Target, a rhodanese-like domain-containing protein: MADIVSASDLKAKIDAGEDFVLLNALGAEQFAQMHIPGSVNIPTDEVGKRAEKEIPEKNKLIVTYCASELCKASPQAASTLESMGYTNVKEFKGGLKGWEGAGYKLEGTDAS

Starting antibody Fv, heavy and light variable domains: VH: EVQLVESGGGLVQPDGSLRLSCAVSGYSITIKDRLNWIRQTPGKGLEWVASVFGEDLTVYNPSVKGRITISRDGSKNTFYLQMNSLRAEDTAVYYCAKLHARISGDEKDVWGQGTLVTVSS VL: DIQLTQSPSSLSASVGDRVTITCRASKSIGEDIFNILNWYQQKPGRAPKLLIYAISNLVSGVPSRFSGSGSGTHFTLTISSLQPEDFATYYCQQKYNSLLTFGQGTKVEIK

Modelled complex:
Amino acid sequence: MADIVSASDLKAKIDAGEDFVLLNALGAEQFAQMHIPGSVNIPTDEVGKRAEKEIPEKNKLIVTYCASELCKASPQAASTLESMGYTNVKEFKGGLKGWEGAGYKLEGTDAS
Amino acid sequence: EVQLVESGGGLVQPDGSLRLSCAVSGYSITIKDRLNWIRQTPGKGLEWVASVFGEDLTVYNPSVKGRITISRDGSKNTFYLQMNSLRAEDTAVYYCAKLHARISGDEKDVWGQGTLVTVSS
Amino acid sequence: DIQLTQSPSSLSASVGDRVTITCRASKSIGEDIFNILNWYQQKPGRAPKLLIYAISNLVSGVPSRFSGSGSGTHFTLTISSLQPEDFATYYCQQKYNSLLTFGQGTKVEIK
């Protein structure tokens, strides 16, 4: 299982301008509707074909997330990345719901 | 003030085509906007037709079965509804709208005045 | 494929009355951050106006006599003390994933 990042830890990394990939594992329509600022979108079923081109550094910190703690897309994306040789993969398990619940802003057509 | 204005409505023959335009002013449309066409028949309720958002993501009401295409032209600050193979049931007032289905506050939900499309029998 | 059924289809009421309109969804709405239920008001010859978003949140400038509640498949719009400007047709509207669905409308008329 990938290590877990809390909402507050993730917020701190974003605010500090840390060099990492925040990966939204949802479909493109859901990403357009709502995502965490600074996210890139690779749907879980496309990770295998897109990750090496879009994230060429295998030791880069990648934090995956999706809609909520119940969402399977994030752990599946993380598992796929690890199987491809990515060595620094973590999850934000709270997802969009946890981010909003912590009082942080979202972007997209459905965000405030 | 953000305004949406429909144009291109009118009378059309069955199996004909029509292109509706929605001109947006007071705001520059972006991929953050969900841009929509909603229609209303006389004596009936509202029916969503199509949306465009994100990087040219399009979604359609299944009832329009690929006869209708929504598109966006950011350089003209305009979005469109191309309607083909028109039928009597497509007769309606067509609204364009910029909708935020979840978020409110600063008047982000903006509708046009509507344009009538009549498909003659 | 979500269907929204409003009750009643029409009602007659007097100024000052408490009015409740219900909206029933064919599938549960309240468990997914992407599934949202809204309420619109429409007066004759005008475009719909958003009143309530995400079940219970009042749009800025909408009078506090309007309120929304509900969960799962059952939602309500309440007008606590009906005013002359409230005679209109009311629609619930749901976004489920990428699709938008409207209820059939409830016409509120003066008694």

The site was formed by target helix residues A28, E29, Q30, A32, Q33, L96, K97 and E100, together with loop residues such as L26, M34, T109 and D110. Numbering is sequential along each chain, and antibody residues are marked heavy or light. Every structure and binding outcome here was computed, and nothing was measured.

In the starting design, heavy F53 and L57 rested on the helix around target E29, while light I33 and F34 covered target M34 and L96. Heavy R34 lay against target T109. Heavy R102 and light K95 formed salt bridges with target E100 and D110, respectively, and light S98 hydrogen-bonded to target E29.

## Design 1: heavy F53H

Predicted affinity following heavy F53H was far lower than that of the starting design. In CDR-H2, the phenyl ring had lain against target E29 and A32, and with histidine no reliable pose emerged. The smaller, more polar ring was probably a poor cover for the alanine methyl and the aliphatic stem of the glutamate.

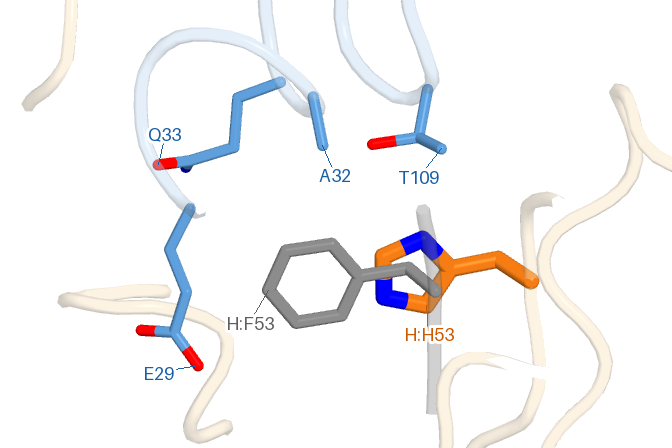
Heavy F53H beside target E29, A32, Q33 and T109, with the old side chain in gray, the new one in orange and target residues in blue. Throughout, dashed lines are the polar contacts of just the one model drawn; the discussion ignores those that don't recur across predictions.

## Design 2: light S98H

The binder was changed by light S98H, and a severe impairment of binding was predicted. The CDR-L3 serine had both touched and hydrogen-bonded to target E29. Histidine can also donate a hydrogen bond, but the variant could not be placed with confidence, perhaps because a ring needed more room than the position offered.

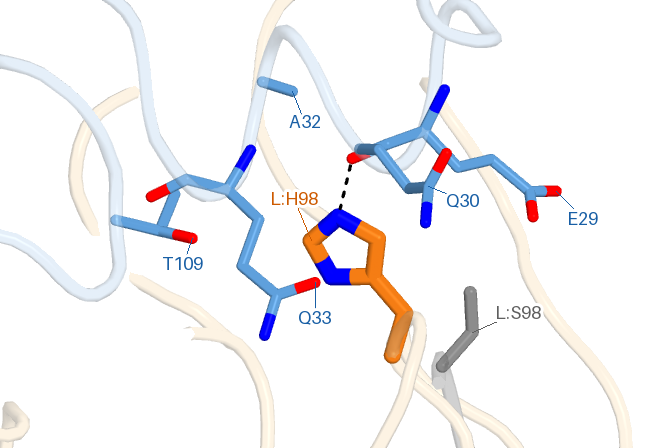
Light S98H with target E29, Q30, A32 and Q33.

## Design 3: heavy S104K

By the model's reckoning, the heavy S104K variant was a stronger binder than the starting design. The CDR-H3 serine had made no lasting contact, and the lysine only grazed target S112, while heavy R34 lost its packing against target T109. Added positive charge may have suited this acidic site, although the contacts did not explain the gain. The mutation was carried forward.

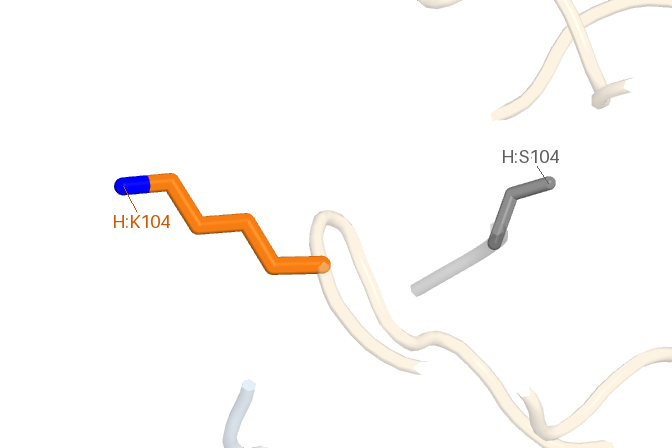
Heavy S104K, with the old binder laid onto the new pose and no target residue near enough to draw.

## Design 4: heavy F53W + L57V

Judged against the best design so far, heavy F53W + L57V greatly diminished predicted binding. These CDR-H2 residues had together covered target A28, E29 and A32, and the variant had no dependable pose. The larger indole may have crowded the helix, or the shorter valine may have fallen short of it; their effects could not be separated.

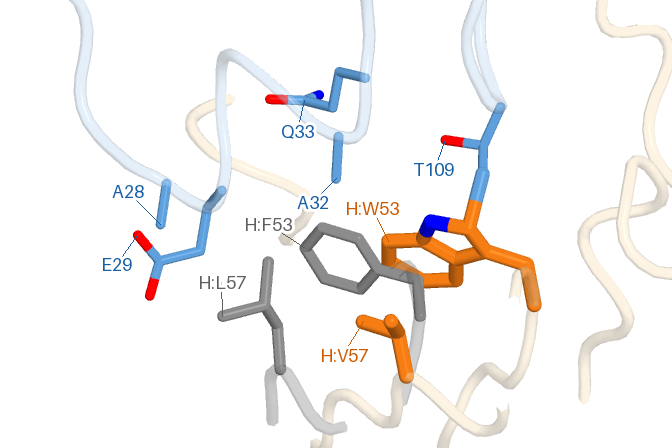
Heavy F53W + L57V with target A28, E29, A32 and T109.

## Design 5: heavy D33N

Computed affinity following heavy D33N turned out lower. Aspartate and asparagine alike only brushed target T109 from CDR-H1, so the contacts gave no reason for the loss. The carboxylate may have helped to organize the antibody's own loops.

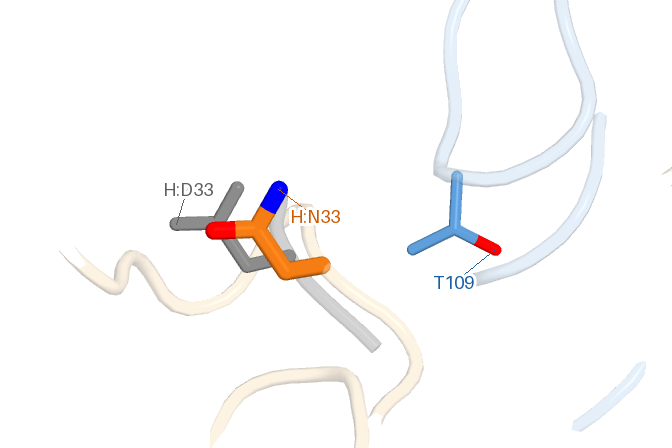
Heavy D33N near target T109.

## Design 6: heavy F53N

Heavy F53N was introduced, and the expected consequence was a major impairment of binding. No trustworthy pose remained. As with histidine, a smaller polar group had replaced the ring lying on target E29 and A32, strengthening the inference that this spot needed a broad nonpolar surface.

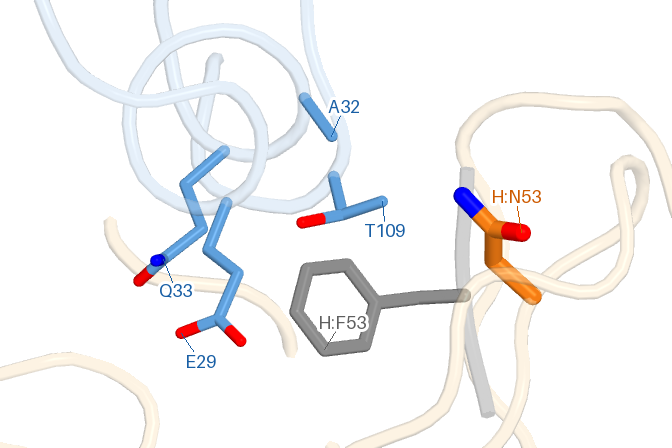
Heavy F53N, laid onto the earlier design's pose, with target E29, A32, Q33 and T109.

## Design 7: light F34Y

The light F34Y variant was modelled as a weaker binder than the best design so far. In CDR-L1, phenylalanine had nestled among target L26, Q30, Q33, M34 and L96. Tyrosine kept most of this packing and hydrogen-bonded to the backbone of target Q30, but lost target Q33. Elsewhere, light K95 picked up packing against target D110, and light N97 lost a hydrogen bond to target Q30. The new bond may not have repaid the cost of fitting a hydroxyl into a largely nonpolar pocket.

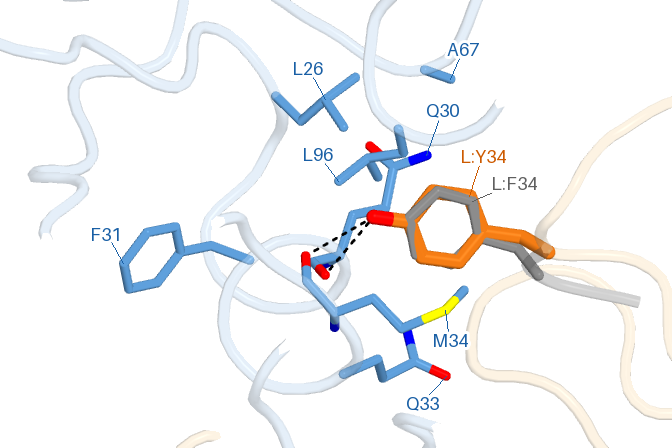
Light F34Y among target L26, Q30, Q33, M34 and L96.

## Design 8: heavy F53H + light N97L

Against the best design so far, heavy F53H + light N97L conferred much poorer predicted binding, with no confident placement. Leucine could not supply the hydrogen bond from light N97, in CDR-L3, to target Q30. However, heavy F53H alone had already been enough to unsettle the pose, so little could be concluded about the leucine.

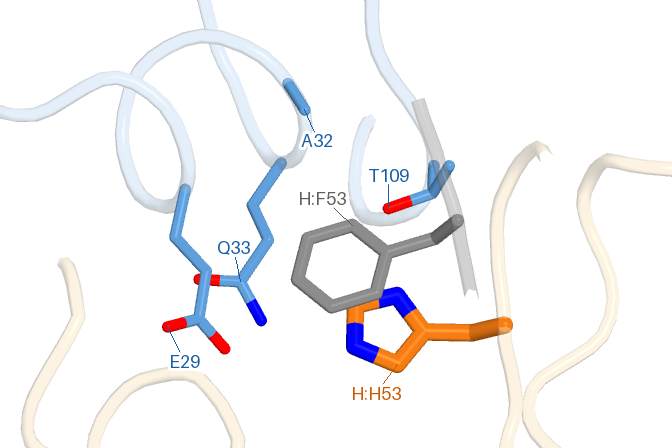
Heavy F53H with target E29, A32, Q33 and T109.

## Design 9: light L37F

Predicted affinity following light L37F was higher. Neither side chain at this CDR-L1 position made steady contact with the target, leaving the gain unexplained by the interface. The larger ring may have braced the loop bearing light I33 and F34. It was retained alongside heavy S104K.

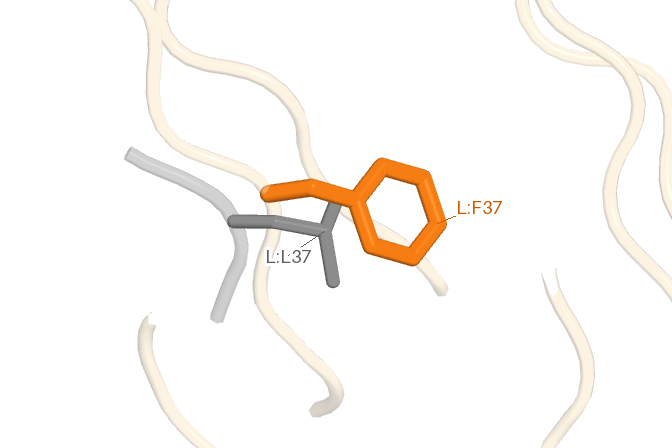
Light L37F, with no target residue close enough to be drawn.

## Design 10: heavy E55K + light N97D

The binder received heavy E55K + light N97D, and enhanced binding was predicted. Heavy position 55, in CDR-H2, stayed clear of the target. Light N97 was by then hydrogen-bonded to target Q33, and aspartate preserved that bond. A new salt bridge also appeared between light E31 and target K97. That bridge, or the charge reversal facing an acidic target, could have helped, but neither mutation was tested alone. Both were kept.

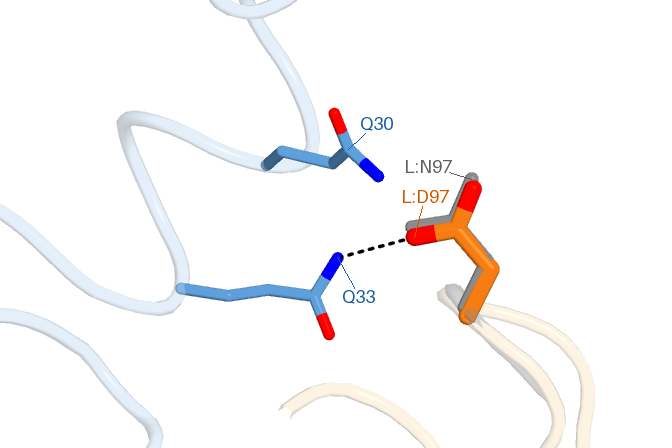
Light N97D with target Q30 and Q33.

## Design 11: heavy E107D

By the model's reckoning, the heavy E107D variant bound about as well as the best design so far. Either acid barely reached target S112 from CDR-H3, so shortening the side chain while keeping its charge apparently disturbed little. The mutation was not adopted.

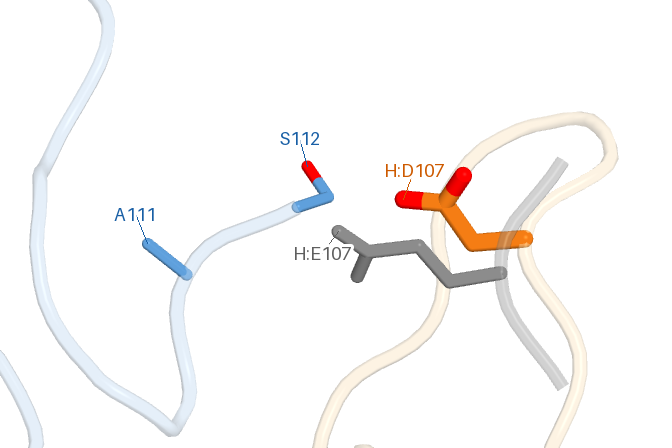
Heavy E107D near target A111 and S112.

## Design 12: heavy F53I

Judged against the best design so far, heavy F53I diminished predicted binding. The phenyl ring now spanned target E29, A32 and T109, whereas isoleucine held only E29 and A32. Nonpolar character seemed sufficient to preserve a pose, which histidine and asparagine had not done, but the branched chain lacked the ring's reach.

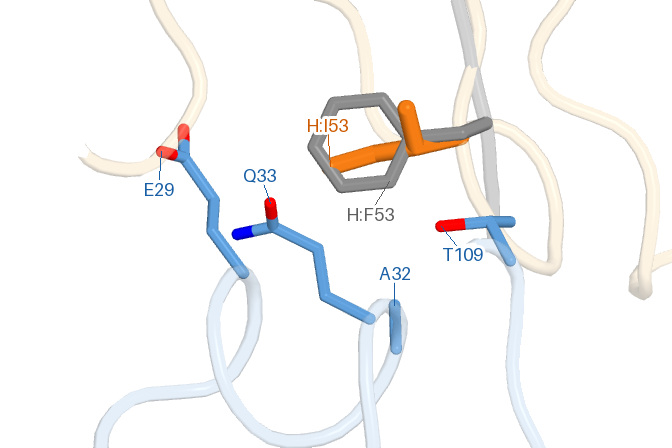
Heavy F53I with target E29, A32, Q33 and T109.

## Design 13: heavy R34K

Computed affinity following heavy R34K turned out far lower. The CDR-H1 arginine had settled back against target T109, but lysine merely skimmed target Q33, T109 and D110, and light D97 lost its hydrogen bond to target Q33. Since the charge was conserved, the flat guanidinium group or its several hydrogen-bond donors probably mattered.

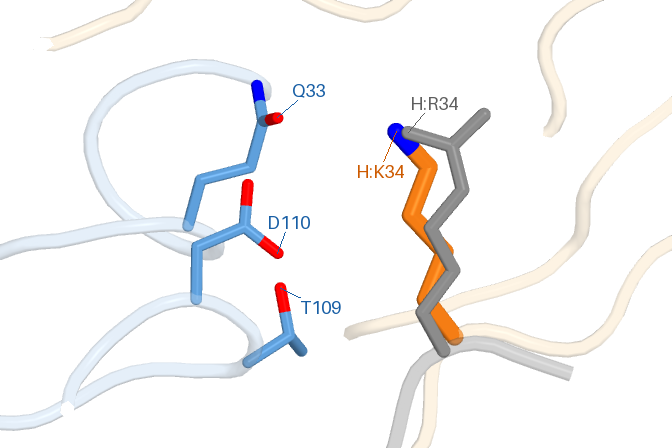
Heavy R34K with target Q33, T109 and D110.

## Design 14: heavy K32E

The binder was changed by heavy K32E, with essentially no net effect on predicted binding. The CDR-H1 lysine had only grazed target G108 and T109. Glutamate came close to the like charge of target E107, but at this peripheral position water may have screened the repulsion. The lysine stayed.

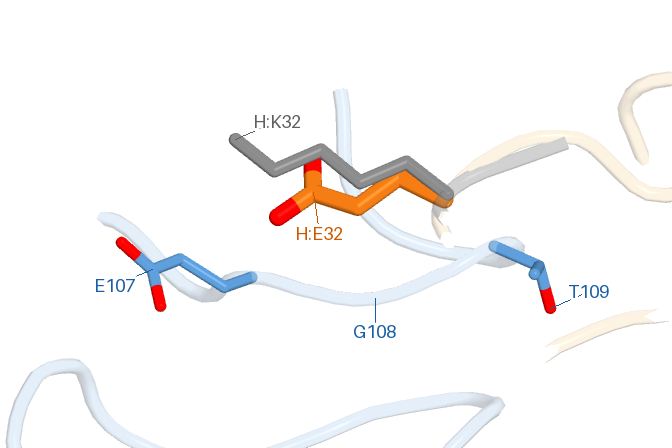
Heavy K32E near target E107, G108 and T109.

## Design 15: heavy R102K + light S98G

The heavy R102K + light S98G variant was predicted to be a much weaker binder than the best design so far, and its pose was uncertain. The CDR-H3 arginine had lain against target M34 and D110 while forming a salt bridge with target E100, a combination that the shorter lysine might not reproduce. Glycine removed the hydrogen bond to target E29 and may have loosened CDR-L3. Either change could have been responsible.

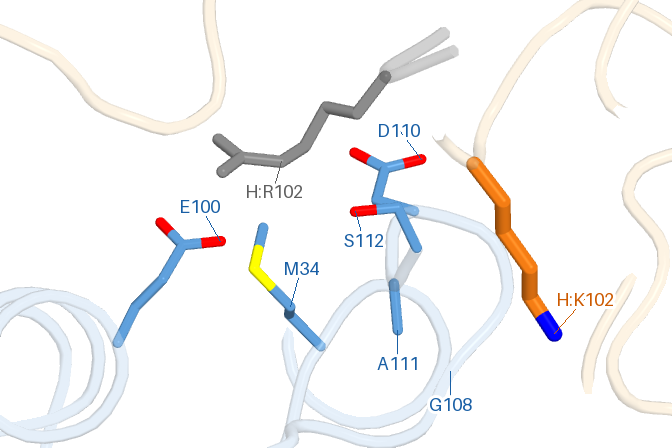
Heavy R102K, laid onto the earlier design's pose, with target M34, E100 and D110.

## Design 16: heavy A101N + light S98V

Relative to the best design so far, heavy A101N + light S98V improved predicted binding. In CDR-H3, alanine had lightly touched target D110, and asparagine made no stable contact. Valine exchanged the serine's hydrogen bond to target E29 for packing against the same residue. That bond was thus dispensable here, and a compact side chain may have fitted where histidine had not. Both mutations were carried forward, with the credit unresolved.

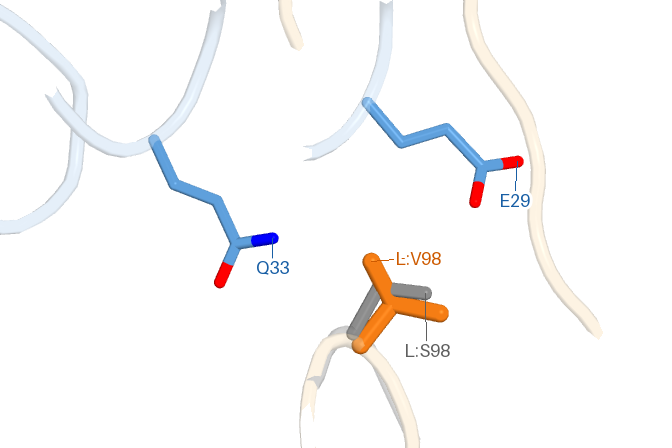
Light S98V with target E29 and Q33.

## Design 17: heavy F53Y + light E31L

Predicted affinity following heavy F53Y + light E31L was far lower. Tyrosine stayed on target E29 and A32 but lost target T109, and leucine in CDR-L1 gave up the salt bridge to target K97. Heavy L57 also slipped off target E29, a loss not offset by light D97 leaving the vicinity of that like charge. The added hydroxyl, the missing bridge or both may have been to blame.

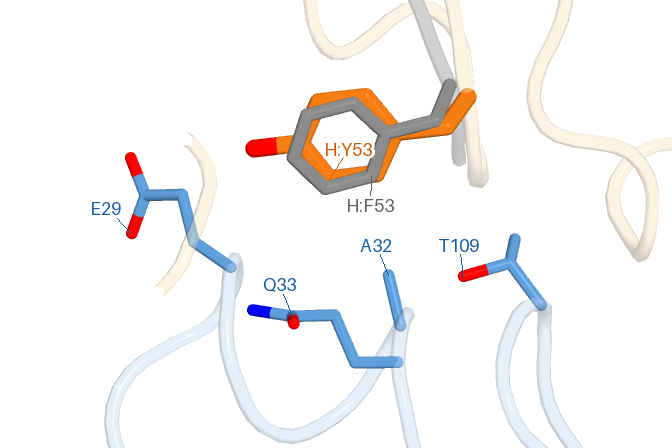
Heavy F53Y with target E29, A32, Q33 and T109.

## The final design

The best overall was design 16, with a confidently modelled interface and far stronger predicted binding than the start. It carried heavy E55K + A101N + S104K and light L37F + N97D + S98V.

Final sequence: VH: EVQLVESGGGLVQPDGSLRLSCAVSGYSITIKDRLNWIRQTPGKGLEWVASVFGKDLTVYNPSVKGRITISRDGSKNTFYLQMNSLRAEDTAVYYCAKLHNRIKGDEKDVWGQGTLVTVSS VL: DIQLTQSPSSLSASVGDRVTITCRASKSIGEDIFNIFNWYQQKPGRAPKLLIYAISNLVSGVPSRFSGSGSGTHFTLTISSLQPEDFATYYCQQKYDVLLTFGQGTKVEIK

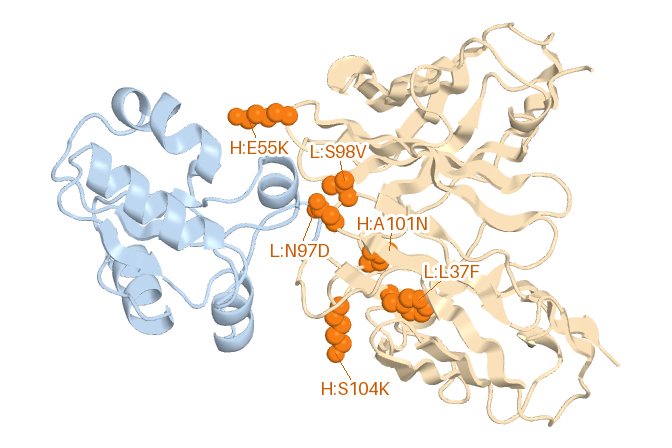
The final complex, with the target in pale blue, the binder in pale orange and side chains that differ from the start as orange spheres.

## What the target wanted

The predictions favored phenylalanine at heavy 53, across target E29, A32 and T109, and at light 34, in the pocket lined by target L26, M34 and L96. Heavy L57 and light I33 extended this nonpolar cover. Light 98 accepted a compact side chain against target E29, with valine in the best design.

Around this core, the favored design placed heavy R34 by target T109 and matched charges: heavy R102 with target E100, light K95 with target D110, and light E31 with target K97. Light K95 and D97 hydrogen-bonded to target Q33, although light D97 also sat near the like charge of target E29, and heavy H100 bonded to the backbone of target T109. Predicted gains came largely with changes at or beyond the rim, including the lysines at heavy 55 and 104 and the phenylalanine at light 37.

The predictions argued against polar or smaller residues at heavy 53, a hydroxyl on light F34, histidine at light 98, lysine at heavy 34 and asparagine at heavy 33. Larger rings at heavy 53, lysine at heavy 102 and removal of the light E31 charge were also disfavored, though only in combination with other mutations.